Client: The target is a Vibrio lipoprotein: MKKIQRSVLALSLLGLIAGCQLTASEPLQPTANQDIIESAKNELDGIEELEVSDEGVITFTQRLRTPGTYWIPARIKELSYDISCVQLSYFIDRGMVVKSAFLGARGRVEYYDMERCMKDTPFQ

The starting nanobody, numbered sequentially along its chain, is: QLQLVESGGGLVQAGGSMRLSCAASGTTDDYYMGWHRQAPGKQRELVAKIFKRFPYYDDSVKGRFTISRDNTKNTVYLQMNSLKVEDTAVYYCAALSGEGPPPDYWGQGTQVTVSS

Co-folded model of the target and the binder:
Amino acid sequence: MKKIQRSVLALSLLGLIAGCQLTASEPLQPTANQDIIESAKNELDGIEELEVSDEGVITFTQRLRTPGTYWIPARIKELSYDISCVQLSYFIDRGMVVKSAFLGARGRVEYYDMERCMKDTPFQ
Amino acid sequence: QLQLVESGGGLVQAGGSMRLSCAASGTTDDYYMGWHRQAPGKQRELVAKIFKRFPYYDDSVKGRFTISRDNTKNTVYLQMNSLKVEDTAVYYCAALSGEGPPPDYWGQGTQVTVSS
């Protein structure tokens, strides 16, 4: 938890260290405890496309199958939401982050956490 | 090219069971395999899909239908229990990949008719 300080009226220092801990953070940060991370490692074991980091990120990776093909943005948008928010929802709900990487022509990398899954499916 | 051939459809009484099979000409492991259906005058709709060991079901069939796969036979199954007249449709197997120009593949369809 954070407090306060902040913050708010510290005339002498601003925008940096004082409130610094939380502002402008761009990456999704996992909050899952170690028991959940170990459960994910056990339950997802053996799926080549899925890797679970010690920090609580599940990385889903797919590569194009056939030379000369390319990713279709609308299709991979739906797939990334399904993988993260539907199929892996148990882990998302418990503080893990899912990174979906569609590698190759017109591919994308998407990140989901519980907050992003709770918003209705966004348009990219 | 992946070819898909459905089998197992037919006539069944309401409350009955039926198993559909989708035989593929190659591995299905890297595809999102699915079953869709189309009733007369309606648009084709998703029934169930499976990626690896993760199934997904349309709400209209949850608890009654089970999708599964046998990778040694390159075959995907749809077990349909507690069938209703509303389940009457042509059922199509699909292999979906997220890729183009058309790497989504479809079978010819098999008719399922549920009589009261």
């Amino acid at each position: 938890m954070k407090k306060i300080q902040r913050s708010v009226l510290a005339l002498s220092l601003l925008g940096l260290i004082a409130g610094c801990q939380l502002t402008a953070s761009e990456p999704l940060q996992p909050t899952a405890n170690q028991d959940i991370i170990e459960s994910a490692k056990n339950e997802l074991d053996g799926i080549e496309e899925l890797e679970v980091s010690d920090e609580g990120v599940i990385t889903f990776t797919q590569r194009l199958r056939t030379p000369g093909t390319y990713w279709i943005p609308a299709r991979i948008k739906e797939l990334s939401y399904d993988i993260s928010c539907v199929q892996l929802s148990y882990f998302i709900d418990r503080g893990m982050v899912v990174k979906s990487a569609f590698l190759g022509a017109r591919g994308r990398v998407e990140y989901y956490d519980m907050e992003r899954c709770m918003k209705d499916t966004p348009f990219q | 090219q992946l070819q898909l051939v459905e089998s197992g459809g037919g006539l069944v009484q309401a409350g009955g069971s039926m198993r559909l099979s989708c035989a593929a000409s190659g591995t299905t492991d890297d595809y999102y395999m699915g079953w869709h259906r189309q009733a007369p005058g309606k648009q084709r709709e998703l029934v169930a899909k499976i990626f690896k060991r993760f199934p997904y079901y349309d709400d209209s069939v949850k608890g009654r239908f089970t999708i599964s796969r046998d990778n040694t036979k390159n075959t995907v199954y749809l077990q349909m229990n507690s069938l209703k007249v509303e389940d009457t449709a042509v059922y199509y197997c699909a292999a979906l990949s997220g890729e183009g120009p058309p790497p989504d593949y479809w079978g010819q369809g098999t008719q399922v008719t549920v009589s009261s």

Consultant: Every structure and binding effect discussed here is computed, not measured.

Client: The first step is Tyr32Lys, replacing a binder tyrosine that rests on target Leu79. Is that a gain, a loss or neutral for binding?

Consultant: A large predicted loss, with no reliable pose. A charged lysine is probably a poor partner for the nonpolar leucine.

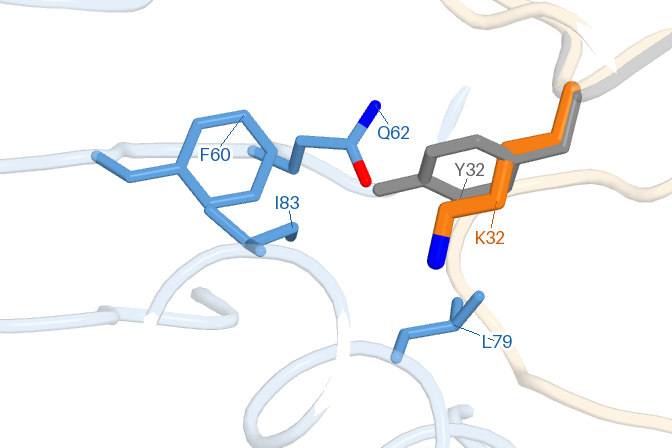
Tyr32Lys overlaid on the parent pose, with the old side chain gray, the new one orange, and target Phe60, Gln62, Leu79 and Ile83 blue. Only one of the repeated predictions is pictured each time, with dashes for its possible hydrogen bonds; a bond that most other predictions lack is treated as absent in the text.

Client: Binder Phe54 sits among target Leu44, Ile47, Leu50 and Gln87. Does Phe54Asn retain less affinity than the parent sequence?

Consultant: Yes, far less is predicted, and the binder's placement becomes uncertain. Small, polar asparagine likely cannot cover this mostly hydrophobic patch.

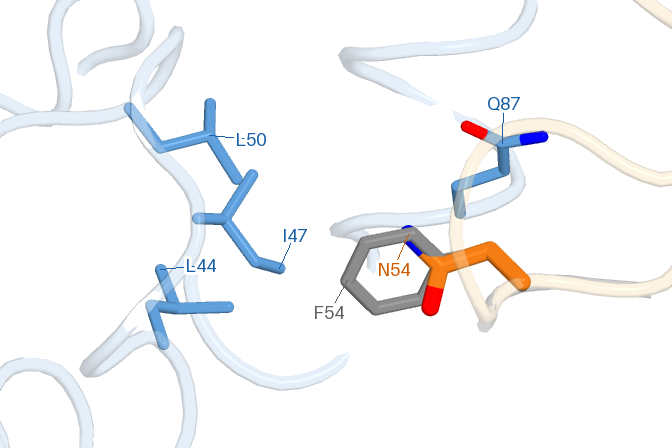
Phe54Asn overlaid on the parent pose, with target Leu44, Ile47, Leu50 and Gln87.

Client: Binder Tyr31 lies against target Arg65. After Tyr31Ala, does the nanobody bind more or less avidly?

Consultant: Much less avidly, by prediction, and no clear pose emerges. A methyl group presumably cannot replace the broad face that the ring offers arginine.

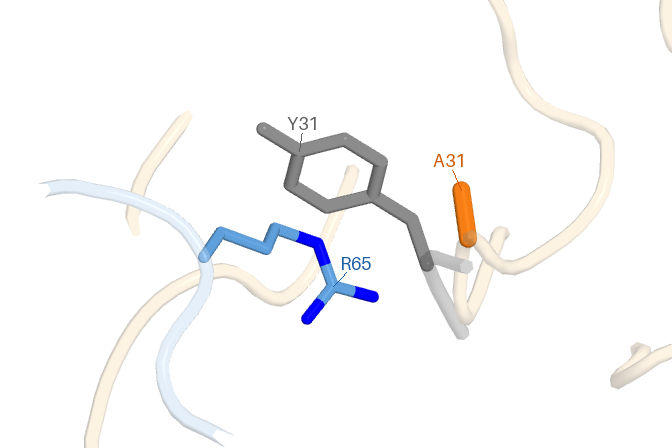
Tyr31Ala overlaid on the parent pose, with target Arg65.

Client: Binder Tyr56 touches target Val86. Does Tyr56Ile make a better or a worse binder?

Consultant: A worse one in the model, without a dependable pose. Isoleucine is hydrophobic, but its branched shape may fit less well than a flat ring.

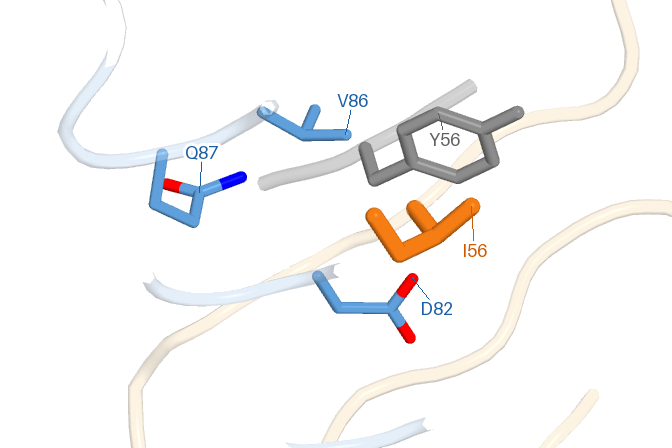
Tyr56Ile beside target Asp82, Val86 and Gln87.

Client: Binder Gly100 shares a backbone hydrogen bond with target Tyr70. What happens to affinity with Gly100Trp?

Consultant: Predicted affinity falls sharply, and the pose is unresolved. The bulky indole may keep the two backbones apart.

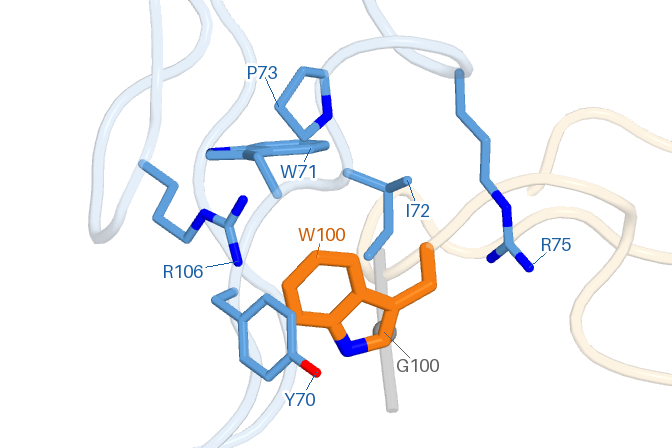
Gly100Trp overlaid on the parent pose, near target Tyr70, Trp71, Ile72 and Pro73.

Client: Does Gly100Gln, at that same backbone contact, make the binder weaker?

Consultant: Yes, it is predicted to be far weaker, again with no settled pose. Since a flexible side chain fails too, the loop probably needs glycine's small size or its unusual backbone angles.

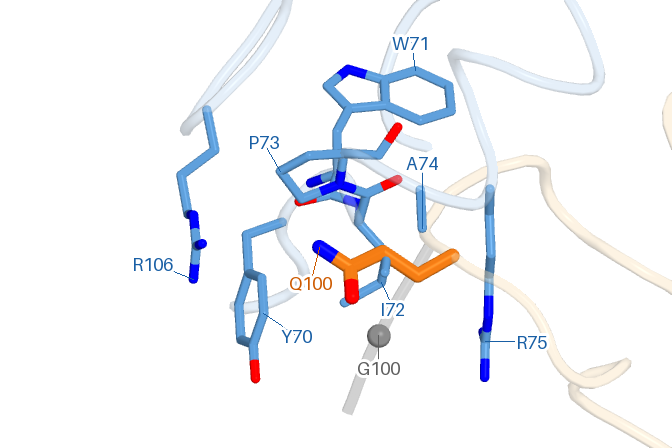
Gly100Gln overlaid on the parent pose, near target Tyr70, Trp71, Ile72 and Arg75.

Client: Binder Lys49 forms a salt bridge with target Asp82. Is Lys49Tyr a gain, a loss or neutral?

Consultant: A large computed loss, with no trustworthy placement. Tyrosine lacks the positive charge that likely suits this acidic stretch of helix.

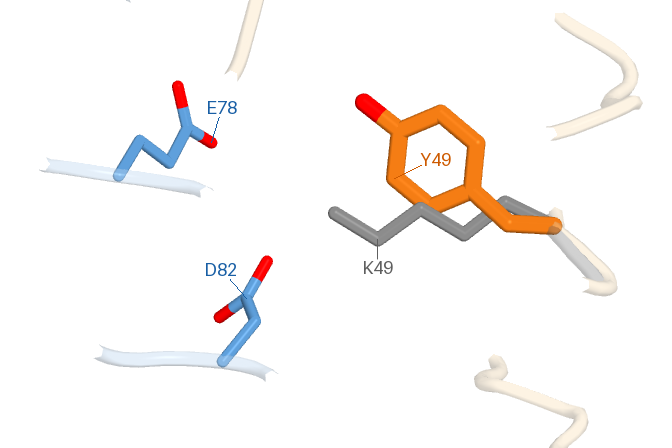
Lys49Tyr overlaid on the parent pose, with target Glu78 and Asp82.

Client: Binder Glu99 touches target Leu64, Arg65 and Trp71, makes a salt bridge with Arg65, and hydrogen-bonds to Thr69 and the Arg65 backbone. Its own backbone bonds to target Arg75. Does Glu99Asp retain less affinity?

Consultant: Yes, far less is expected, and the pose is uncertain. The charge is unchanged, so aspartate is probably too short to reach the same partners.

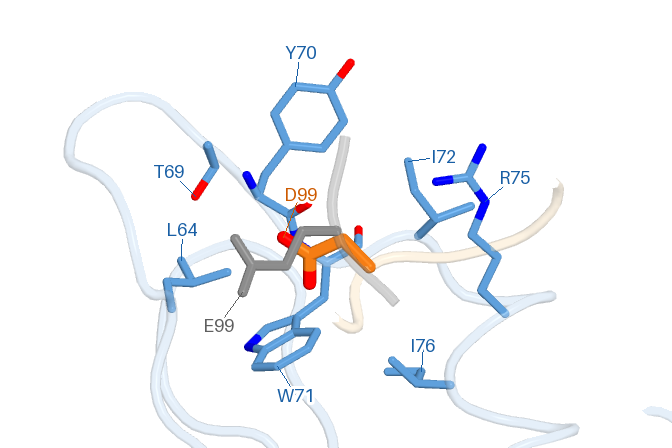
Glu99Asp overlaid on the parent pose, near target Leu64, Thr69, Trp71 and Arg75.

Client: With Glu99Leu in that same network, does it bind more or less avidly?

Consultant: Less avidly in the model, though the drop is smaller than with aspartate. No reliable pose emerges, but leucine may keep some packing while giving up the side chain's polar bonds.

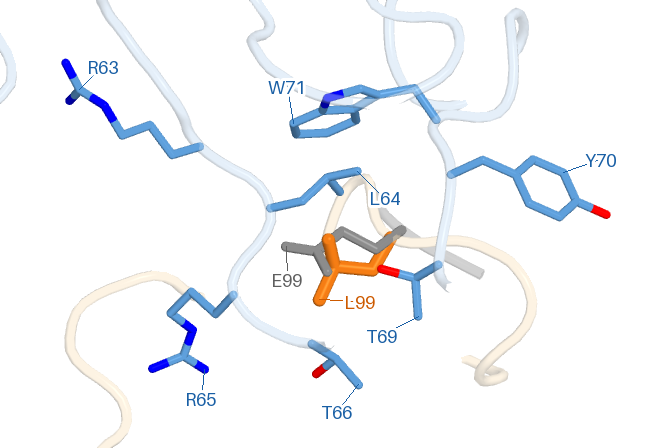
Glu99Leu near target Leu64, Arg65, Thr69 and Trp71.

Client: Back at the binder ring touching target Val86, does Tyr56Phe give a better or a worse binder?

Consultant: A better one by prediction, and it becomes the parent sequence. The pose shifts, and Phe56 meets target Asp82, Val86 and Gln87. Binder Tyr32 gains contact with target Glu78 and a hydrogen bond to Asp82. Binder Asp30 escapes the like charge of target Glu49 and trades its backbone bond to Arg65 for a salt bridge, while binder Lys52 leaves target Ile47. Given the isoleucine result, the ring seems to matter, and dropping the hydroxyl may let the interface seat better.

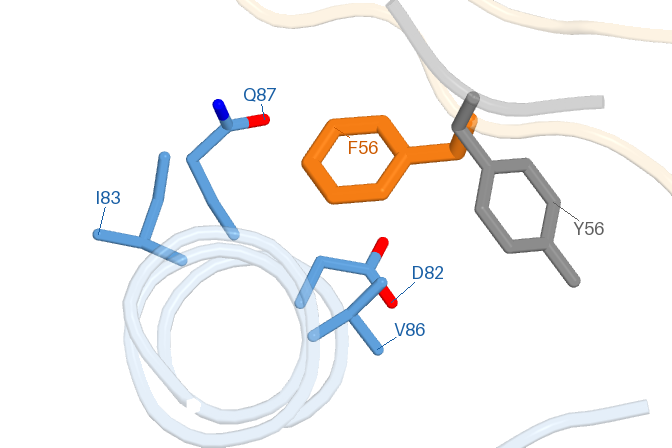
Tyr56Phe beside target Asp82, Ile83, Val86 and Gln87.

Client: In this parent sequence, binder Leu96 leans on target Arg75. What happens to affinity with Leu96Asp?

Consultant: Computed affinity falls steeply, leaving no clear pose. An opposite charge apparently cannot stand in for leucine's nonpolar bulk.

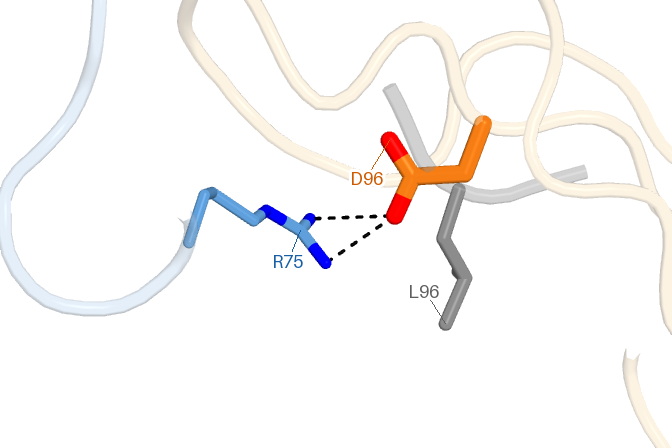
Leu96Asp beside target Arg75.

Client: Binder Pro102 makes no lasting contact with the target. Does Pro102Leu weaken binding?

Consultant: No, predicted binding is much stronger, and the substitution joins Tyr56Phe in the parent sequence. Leu102 reaches target Thr69. Meanwhile, binder Leu96 eases off target Arg75, binder Glu99 loses its bond to the target Arg65 backbone, and binder Lys52 nears that arginine's like charge. The new packing and a freer backbone may help, but the contacts alone do not explain so large a gain.

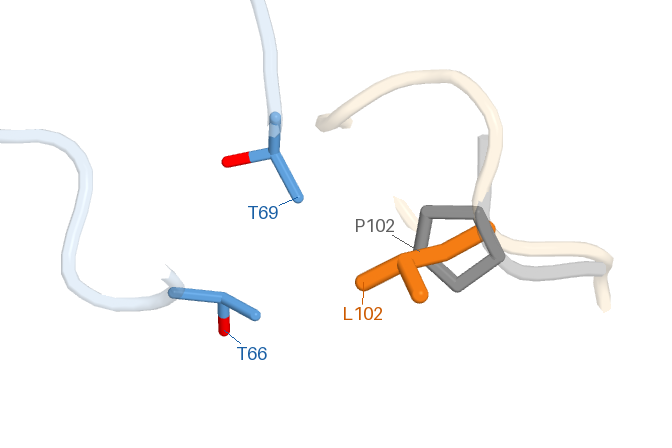
Pro102Leu beside target Thr66 and Thr69.

Client: Binder Leu96 now only grazes target Arg75. Is Leu96Asp a gain, a loss or neutral here?

Consultant: A large predicted loss, even though Asp96 forms a salt bridge with that arginine. The pose shifts: binder Tyr32 leaves target Glu78 and Asp82 for Gln62, binder Phe51 moves from target Gln62 to Glu49, and binder Asp30 again approaches that glutamate's like charge. Both results suggest that leucine helps hold the loop in shape.

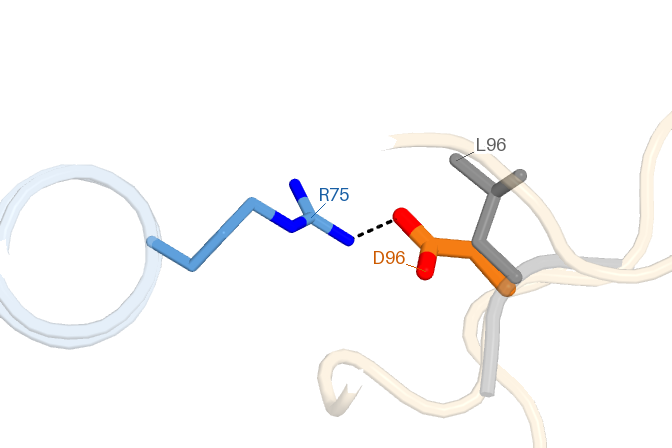
Leu96Asp beside target Arg75, with the parent binder overlaid on the new pose.

Client: Binder Gly98 has a backbone hydrogen bond with target Ile72. Does Gly98Glu retain less affinity?

Consultant: No, modelled affinity is about the same, so the parent sequence stays. Glu98 keeps the bond and touches target Trp71 and Arg75. Binder Phe56 and Glu99 gain contacts, while binder Tyr32 loses target Glu78. The cost of partly burying a charge may cancel the added packing.

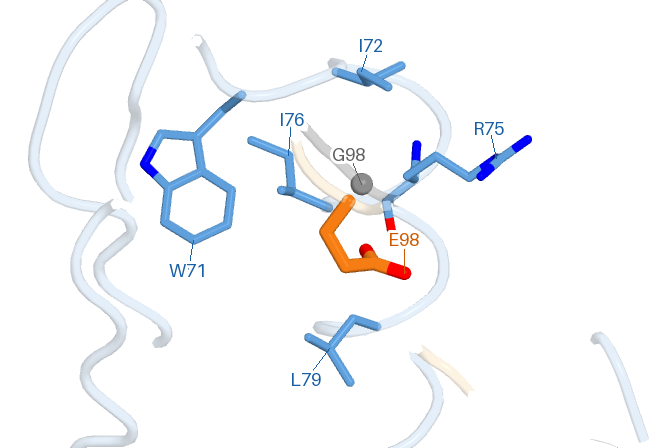
Gly98Glu near target Trp71, Ile72, Arg75, Ile76 and Leu79.

Client: Binder Phe51 rests against target Gln62 and Leu79. After Phe51Asn, is binding more or less avid?

Consultant: Much less avid by prediction, with no dependable pose. As at binder position 32, a polar replacement probably cannot cover target Leu79 as a ring does.

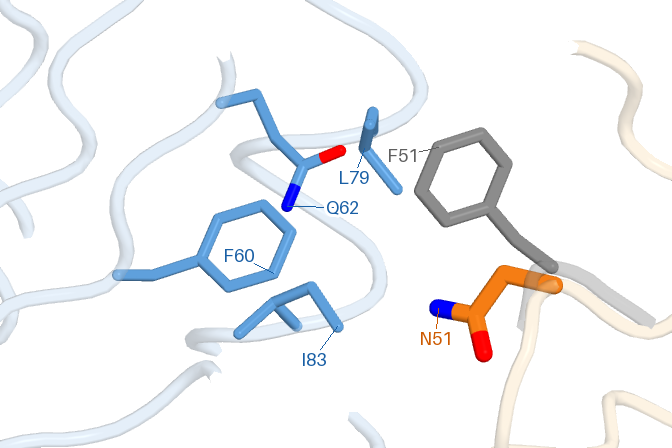
Phe51Asn overlaid on the parent pose, with target Phe60, Gln62, Leu79 and Ile83.

Client: Returning to the binder glycine paired with target Ile72, does Gly98Leu make a better or a worse binder?

Consultant: A better one in the model, and the substitution is kept. Leu98 preserves the backbone bond and nestles against target Trp71, Arg75, Ile76 and Leu79. New hydrogen bonds link binder Tyr32 to the target Leu79 backbone, binder Lys52 to target Gln62, and binder Glu99 to the target Arg65 backbone. There appears to be room for either side chain, but leucine likely suits the nonpolar surroundings better than glutamate.

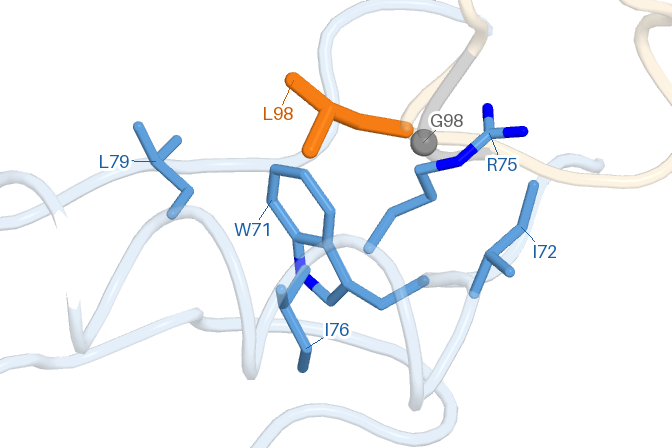
Gly98Leu near target Trp71, Ile72, Arg75, Ile76 and Leu79.

Client: Which design is best overall?

Consultant: The one carrying Tyr56Phe, Gly98Leu and Pro102Leu. It has a confidently modelled interface and is predicted to bind far better than the start: QLQLVESGGGLVQAGGSMRLSCAASGTTDDYYMGWHRQAPGKQRELVAKIFKRFPFYDDSVKGRFTISRDNTKNTVYLQMNSLKVEDTAVYYCAALSLEGPLPDYWGQGTQVTVSS

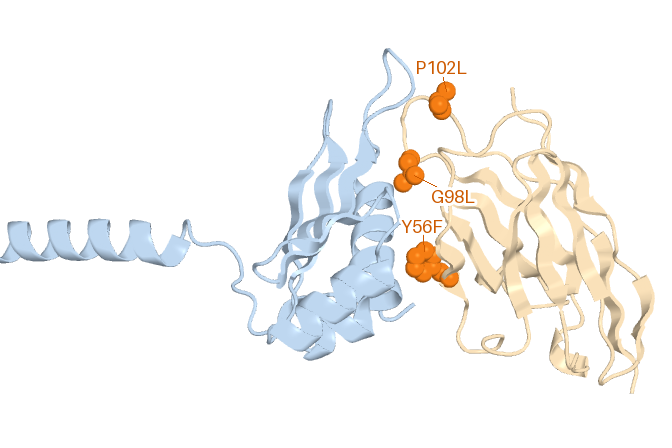
The final complex, with the target pale blue, the binder pale orange, and side chains that differ from the start as orange spheres.

Client: What does this target want from a binder?

Consultant: The predictions favor aromatic rings at binder positions 32, 51, 54 and 56, covering the target helix from Leu79 to Gln87 and nearby Ile47 and Leu50. At 56, phenylalanine is preferred to tyrosine or isoleucine. They also favor leucine at 98, against target Trp71, Ile76 and Leu79, and at 102, beside target Thr69.

Among polar contacts, they favor binder Lys49 facing target Glu78 and Asp82, a full-length glutamate at 99 reaching the target loop around Thr69, and glycine at 100 for backbone pairing with target Tyr70. Binder Tyr31 and Leu96 look worth keeping, although neither is a steady contact in the final model.

They disfavor replacing the rings with small or polar residues, adding bulk at 100, and putting aspartate at 96, even when it gains a salt bridge.